The target was a cation-binding protein from an unclassified Sphingobium.

Target sequence: MDMGELRRQHEEISLTARQLSQAVAETCQPSGVGRLRWQLARQLMTHLALEDRLLYPTLSRSADAQTRDLAAALQRDTGALAKRFGAYMTRWSDDRIAREWSAYCADTRLILKALTERIEREDRMLYRPTHSPSTRELPLARPA

Starting minibinder: PDVELGYLIIKVYKIIFMAAGGNNEDILSRIFNTAKDDLIKAGVFDEDASDEVLKKKLKKLLLA

In silico complex, binder last:
């Protein structure tokens, strides 16, 4: 499994997230919202599992300390995102979505924003053309 | 088959299951329906076993 698979999963998740975003832009609940949200859950759960195996171990072995620090921060943020997404899925039964469409749409927009921002951040990291491990440190002088 | 990935997938689904209290049968069924094909592909689930058997296995794995 390589970094190309992670990028393909980002495209897959982004497509499903856009479909769900379009669905929650409607005044009335369209068909398929339940299918879309659980499809997104499946894609995200598989993706987070793969990141734990491939991305974070690889970055944690980088000679560049900033890359290692980024990996640790992303791994902590992944835990928080997964918890928030889990709470979102548990809070919204199909019956509750039907009864509280406007509130569901608002929560969905917030979780999709968080997910999209995470994917964009990871894409920038994965698509960087020449970030090799580097021994060159940026000196940061602390004010006295 | 990629059994290690299958167990990692279960670990992430545990987050949803435990957010629902760790004993919600509706959430267990939804996780099962969502993950079944991925866990068969990974080799964690026997594709010839009944859904009842596989869901019991899933519940055990989520609670482990």
């Amino acid at each position: 499994m390589d970094m190309g698979e992670l990028r393909r999963q980002h495209e897959e998740i982004s497509l499903t997230a856009r479909q769900l975003s379009q669905a929650v832009a409607e005044t009335c609940q369209p068909s398929g919202v339940g299918r879309l949200r659980w499809q997104l859950a499946r894609q995200l759960m598989t993706h987070l599992a793969l990141e734990d195996r491939l991305l974070y171990p690889t970055l944690s072995r980088s000679a560049d300390a900033q890359t290692r620090d980024l990996a640790a921060a992303l791994q902590r943020d992944t835990g928080a995102l997964a918890k928030r997404f889990g709470a979102y899925m548990t809070r919204w039964s199909d019956d509750r979505i039907a009864r509280e469409w406007s509130a569901y749409c608002a929560d969905t927009r917030l979780i999709l924003k968080a997910l999209t921002e995470r994917i964009e951040r990871e894409d920038r990291m994965l698509y960087r053309p020449t970030h090799s491990p580097s021994t060159r440190e940026l000196p940061l002088a602390r004010p006295a | 088959p990629d059994v290690e990935l299958g167990y990692l997938i279960i670990k992430v689904y545990k987050i949803i299951f435990m957010a629902a209290g760790g004993n919600n049968e509706d959430i267990l069924s939804r996780i099962f329906n969502t993950a079944k094909d991925d866990l068969i592909k990974a080799g964690v689930f026997d594709e010839d076993a009944s859904d009842e058997v596989l869901k019991k296995k899933l519940k055990k794995l989520l609670l482990a």

All structures here were computed, so every effect on binding is a prediction rather than a measurement.

## Round 1: Y13E and I15L

Predicted binding fell sharply after Y13E and I15L. In the starting binder's first helix, Y13 had rested on target M45, and I15 on target A82 and K83. The variant could not be placed reliably. A carboxylate beside methionine was a plausible liability, but the two substitutions were not separated.

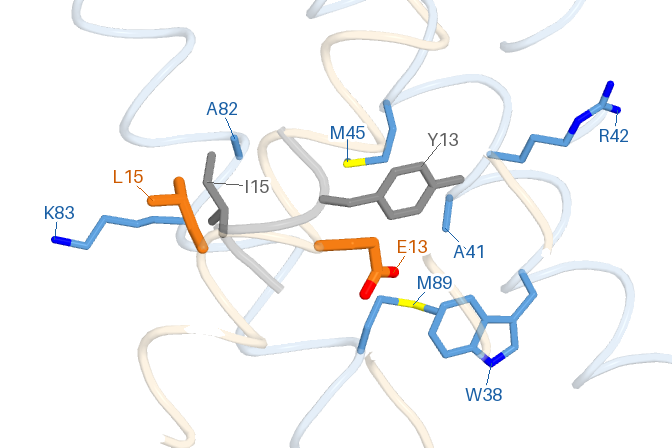
Y13E and I15L overlaid on the earlier pose near target M45, A82 and K83, with old side chains gray, new ones orange and target residues blue. The close-ups each come from a single predicted structure, whose polar contacts are dashed; the description keeps to bonds found in a majority of the models.

## Round 2: R30D

With R30D on the binder, computed affinity dropped far below that of the starting design. R30, in the second helix, had lain against target W38 and formed a salt bridge with target D94. No dependable pose emerged, perhaps because aspartate turned that attraction into repulsion.

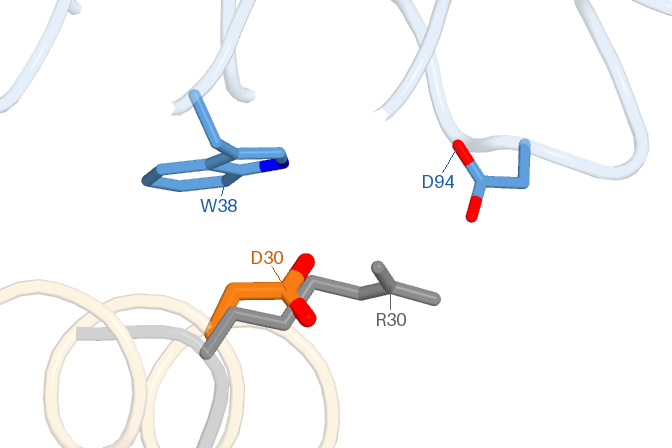
R30D beside target W38 and D94.

## Round 3: L8K and Y13F

Against the starting design, L8K with Y13F won on predicted binding by a wide margin. K8 kept the leucine's contacts with target A49 and R53 and added a salt bridge to target D52, lysine offering both a greasy stem and a charged tip. F13 stayed on target M45 without the hydroxyl. Either change could have driven the gain, and the pair became the template for further substitutions.

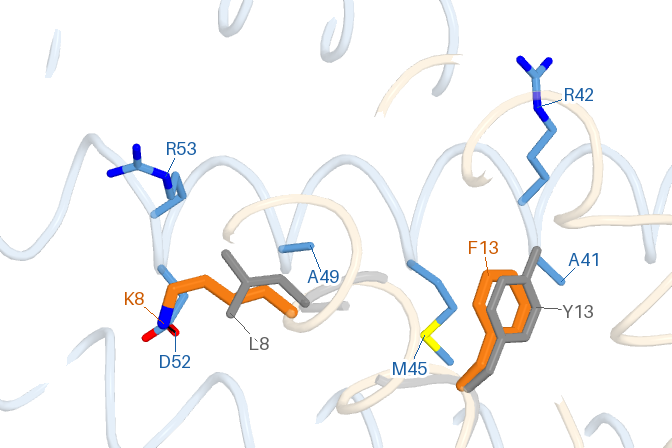
L8K and Y13F with target M45, A49, D52 and R53.

## Round 4: Y7K and R30Q

Modeled binding improved after Y7K and R30Q, and both joined the template. Neither residue at binder position 7 touched the target consistently. Q30 stayed on target W38, giving up the salt bridge to target D94 but also removing a positive charge near target R37. Elsewhere, binder K11 paired with target D52, and binder I31 and T34 met W38. Relief of repulsion may have helped, though R30Q was never tried alone.

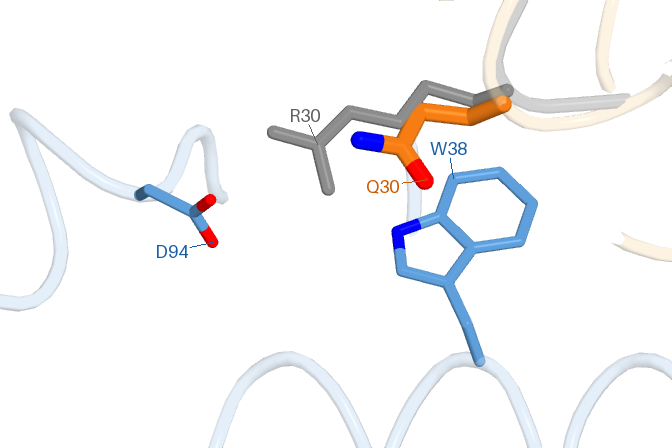
R30Q beside target W38 and D94.

## Round 5: A20V

A20V left predicted affinity far below the template's. Like alanine, valine touched target T90 from the end of the first helix, but the bridge from binder K11 to target D52 disappeared. The branched side chain may have nudged the helix out of place.

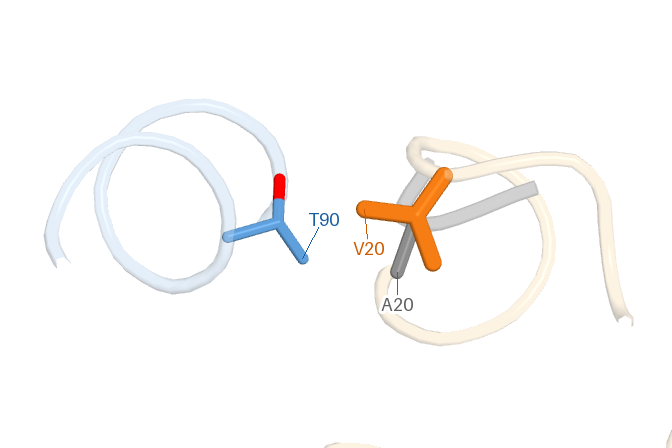
A20V next to target T90.

## Round 6: I31W and D38E

Against the template, I31W with D38E lost heavily on computed binding. Binder I31 had touched only target W38, whereas tryptophan also reached A41, F85 and M89. Binder D38 had bridged to target R42 and leaned on T46, but glutamate only grazed them. The extra packing apparently failed to offset that loss, or was itself a burden.

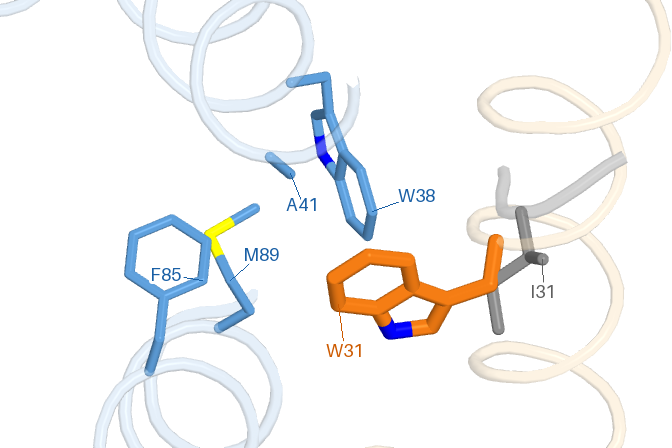
I31W among target W38, A41, F85 and M89.

## Round 7: Q30E

Expected binding was much reduced after Q30E. Glutamate still lay on target W38, but brought a negative charge close to target D94. Since glutamine and glutamate are nearly the same shape, repulsion was the likeliest cause, in line with R30D.

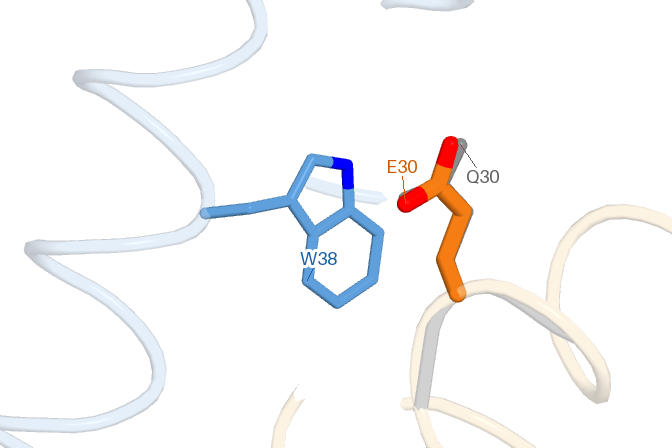
Q30E against target W38.

## Round 8: I31W and T34Q

The variant carrying I31W and T34Q had far lower modeled affinity than the template. Binder W31 spread from target W38 onto A41, M45 and M89, while Q34 kept threonine's contacts with target W38 and R42. Binder I16 lost target M45, and binder D38 lost target T46. The bulky indole may have displaced its neighbors, although it was never tested by itself.

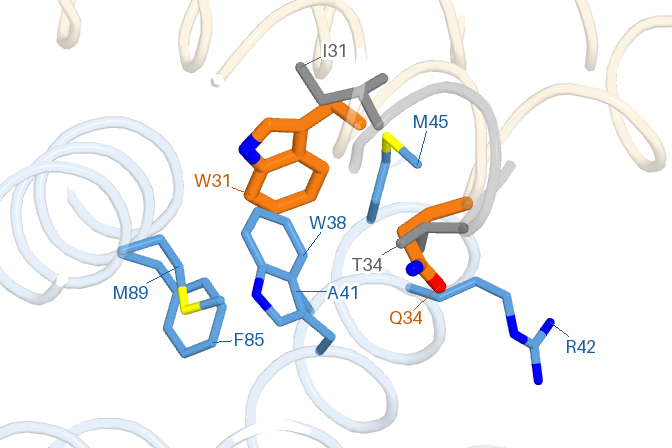
I31W and T34Q with target W38, A41, R42, M45 and M89.

## Round 9: Q30S and D38W

Q30S with D38W was predicted to lose badly to the template. No trustworthy pose remained to show why. Serine may have been too short to reach target W38 as Q30 had, and tryptophan could not replace binder D38's salt bridge to target R42.

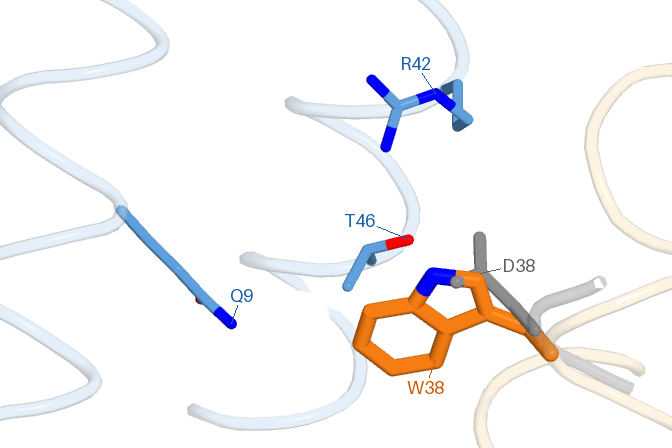
D38W near target Q9, R42 and T46.

## Round 10: I16S and Q30L

Computed binding weakened greatly after I16S and Q30L, and the binder's placement became uncertain. Binder I16 had sat against target W38 and M45, and Q30 against W38. A small polar serine would cover that hydrophobic patch poorly, though leucine may have shared the blame.

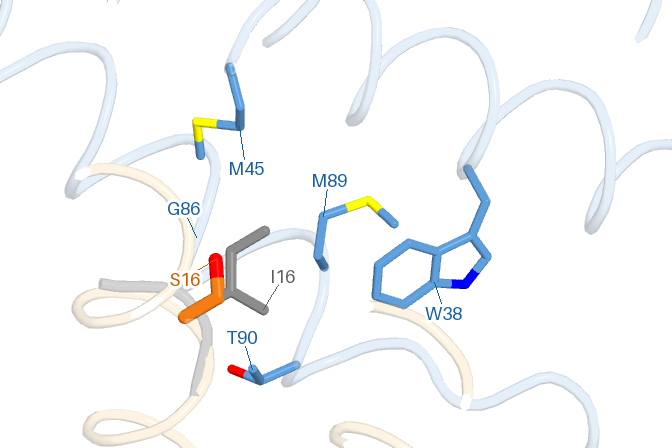
I16S overlaid on the earlier pose near target W38, M45 and M89.

## Round 11: D2N and Q30L

With D2N and Q30L, predicted affinity decreased steeply from the template's, and no pose was convincing. Asparagine removed the charge that had paired D2, in the binder's N-terminal loop, with target R53. Leucine replaced the polar amide beside target W38. Either could have been responsible.

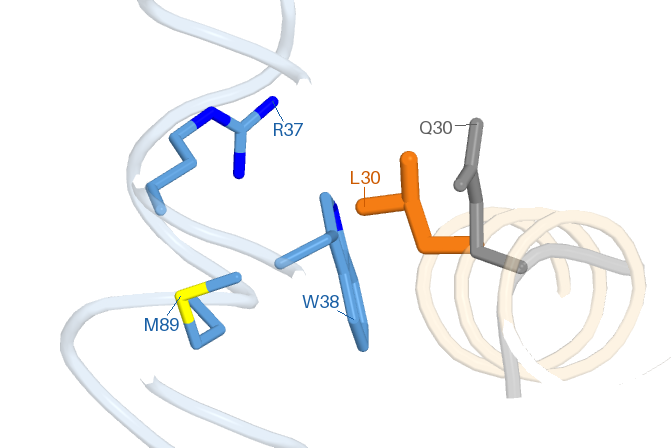
Q30L near target R37, W38 and M89.

## Round 12: F13V and A19R

Against the template, F13V with A19R lost by a large margin on modeled binding. Binder F13 had covered target M45, and A19 had sat against target T90. The variant found no clear pose; valine may have offered too little surface, or arginine too much bulk.

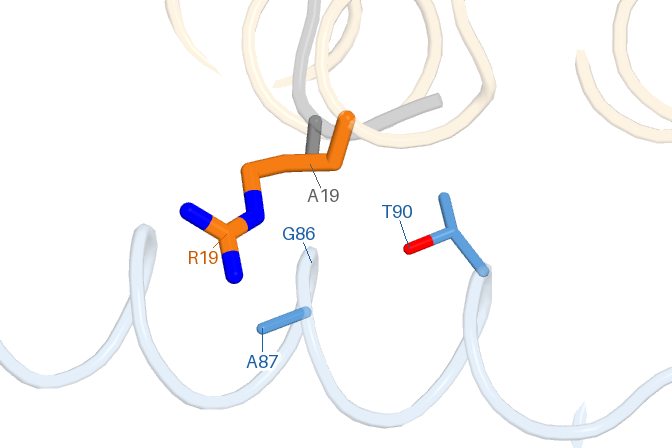
A19R beside target G86, A87 and T90.

## Round 13: F13V and T34Y

Predicted binding dropped steeply after F13V and T34Y, again without a reliable pose. The ring facing target M45 was removed, and a large one was added where binder T34 had met target W38 and R42. Two poor results cast suspicion on F13V without isolating it.

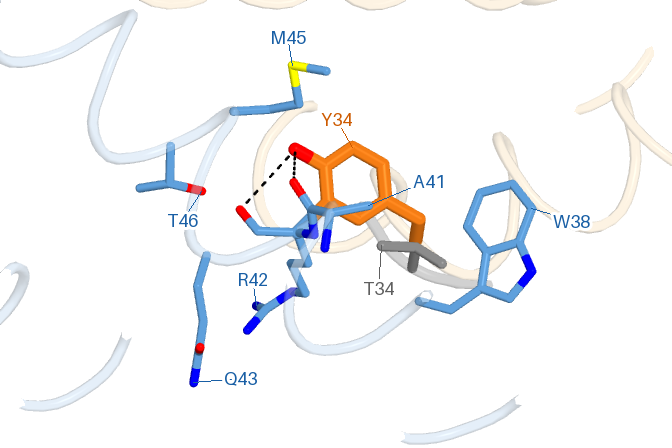
T34Y near target W38, R42 and M45.

## Round 14: L5H

L5H gave much lower computed affinity than the template. Binder L5 had nestled against target A49, L50 and R53, whereas histidine contacted target S93, well away from that patch. This suggested that the binder had shifted on losing a hydrophobic anchor.

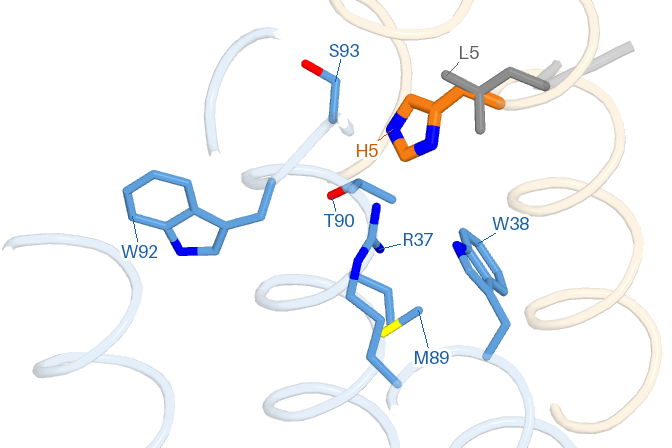
L5H, with the old binder overlaid on the new pose, near target W38, W92 and S93.

## Round 15: V12Y

Against the template, V12Y won on predicted binding and was carried forward. Valine, midway along the first helix, had touched only target M45 in the template. Tyrosine kept that contact, reached target L48, A49, T78 and A82, and hydrogen-bonded to target D52. Binder K8 lost its salt bridge to D52, while binder I9 regained target T46. The ring seemed to fill spare room between target helices, with a polar partner for its hydroxyl.

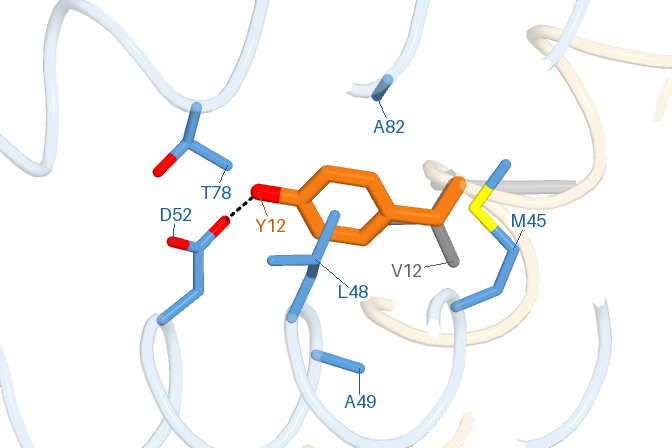
V12Y among target M45, L48, A49, D52, T78 and A82.

## Round 16: K8R

Modeled binding was about the same after K8R, so the template kept lysine. Arginine preserved the contacts with target A49 and D52 and added one with target R53. That also brought two positive charges together, possibly canceling the benefit.

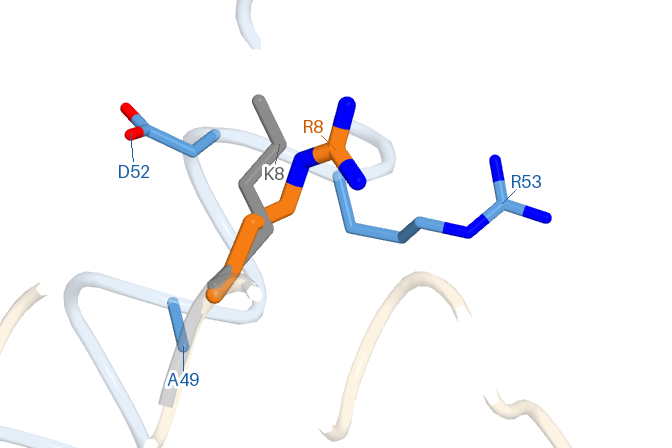
K8R beside target A49, D52 and R53.

## Round 17: I16Y

With I16Y, expected affinity fell far short of the template's. Isoleucine had contacted target W38, M45 and M89, whereas tyrosine met W38 and A41. Binder A20 also came off target T90, and binder I31 off W38, suggesting that the ring was too large for this spot.

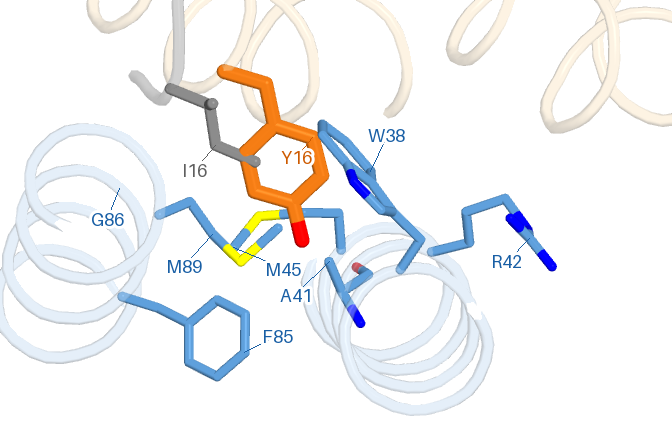
I16Y among target W38, A41, M45 and M89.

## Round 18: Q30N and I31R

Q30N with I31R lost heavily to the template on predicted binding. Both binder positions had touched target W38; R31 still did, but the shorter N30 had no lasting contact. Binder I16 slid from target W38 and M45 to A41 and L44. Lost reach or a new charge among hydrophobic groups may have unsettled this cluster.

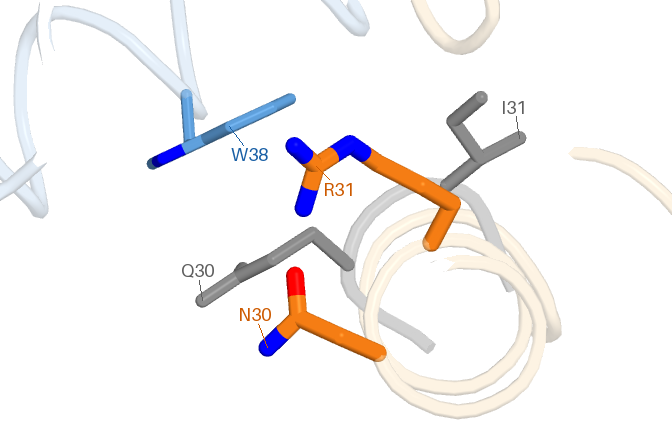
Q30N and I31R around target W38.

## The resulting design

The best design came from round 15. It carried Y7K, L8K, V12Y, Y13F and R30Q, had a confidently modeled interface, and was predicted to bind far better than the start.

Final sequence: PDVELGKKIIKYFKIIFMAAGGNNEDILSQIFNTAKDDLIKAGVFDEDASDEVLKKKLKKLLLA

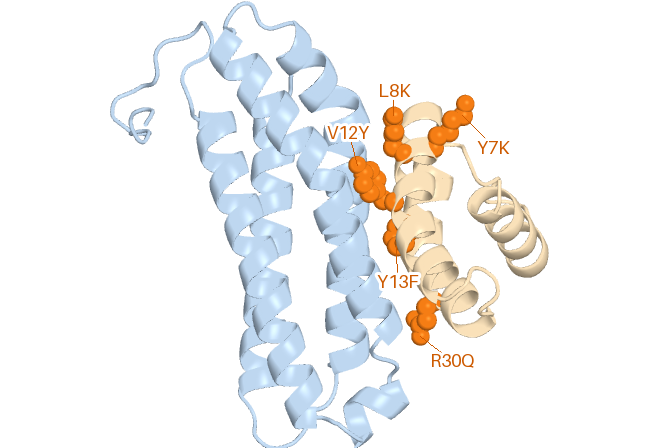
The final complex, with the target pale blue, the binder pale orange and side chains changed from the start as orange spheres.

## What the predictions favored

The binder's first helix carried most of the interface. The predictions favored leucine at 5 against target A49 and L50, tyrosine at 12 reaching target D52, isoleucine at 16 over target W38 and M45, and a small alanine at 20 beside target T90. Phenylalanine at 13 and alanine at 19 were supported only by paired substitutions. On the second helix, the preferred arrangement put neutral Q30 and modestly sized I31 and T34 around target W38.

Complementary charges bordered this core, with binder D2 facing target R53, binder K8 and K11 near target D52, and binder D38 facing target R42. The predictions argued against an acid at binder position 30, histidine at 5 and extra bulk at 16 or 20, and less directly against large residues at 31 or replacing D38. Added size clearly paid off only at position 12, where the modeled side chain gained both packing and a hydrogen bond.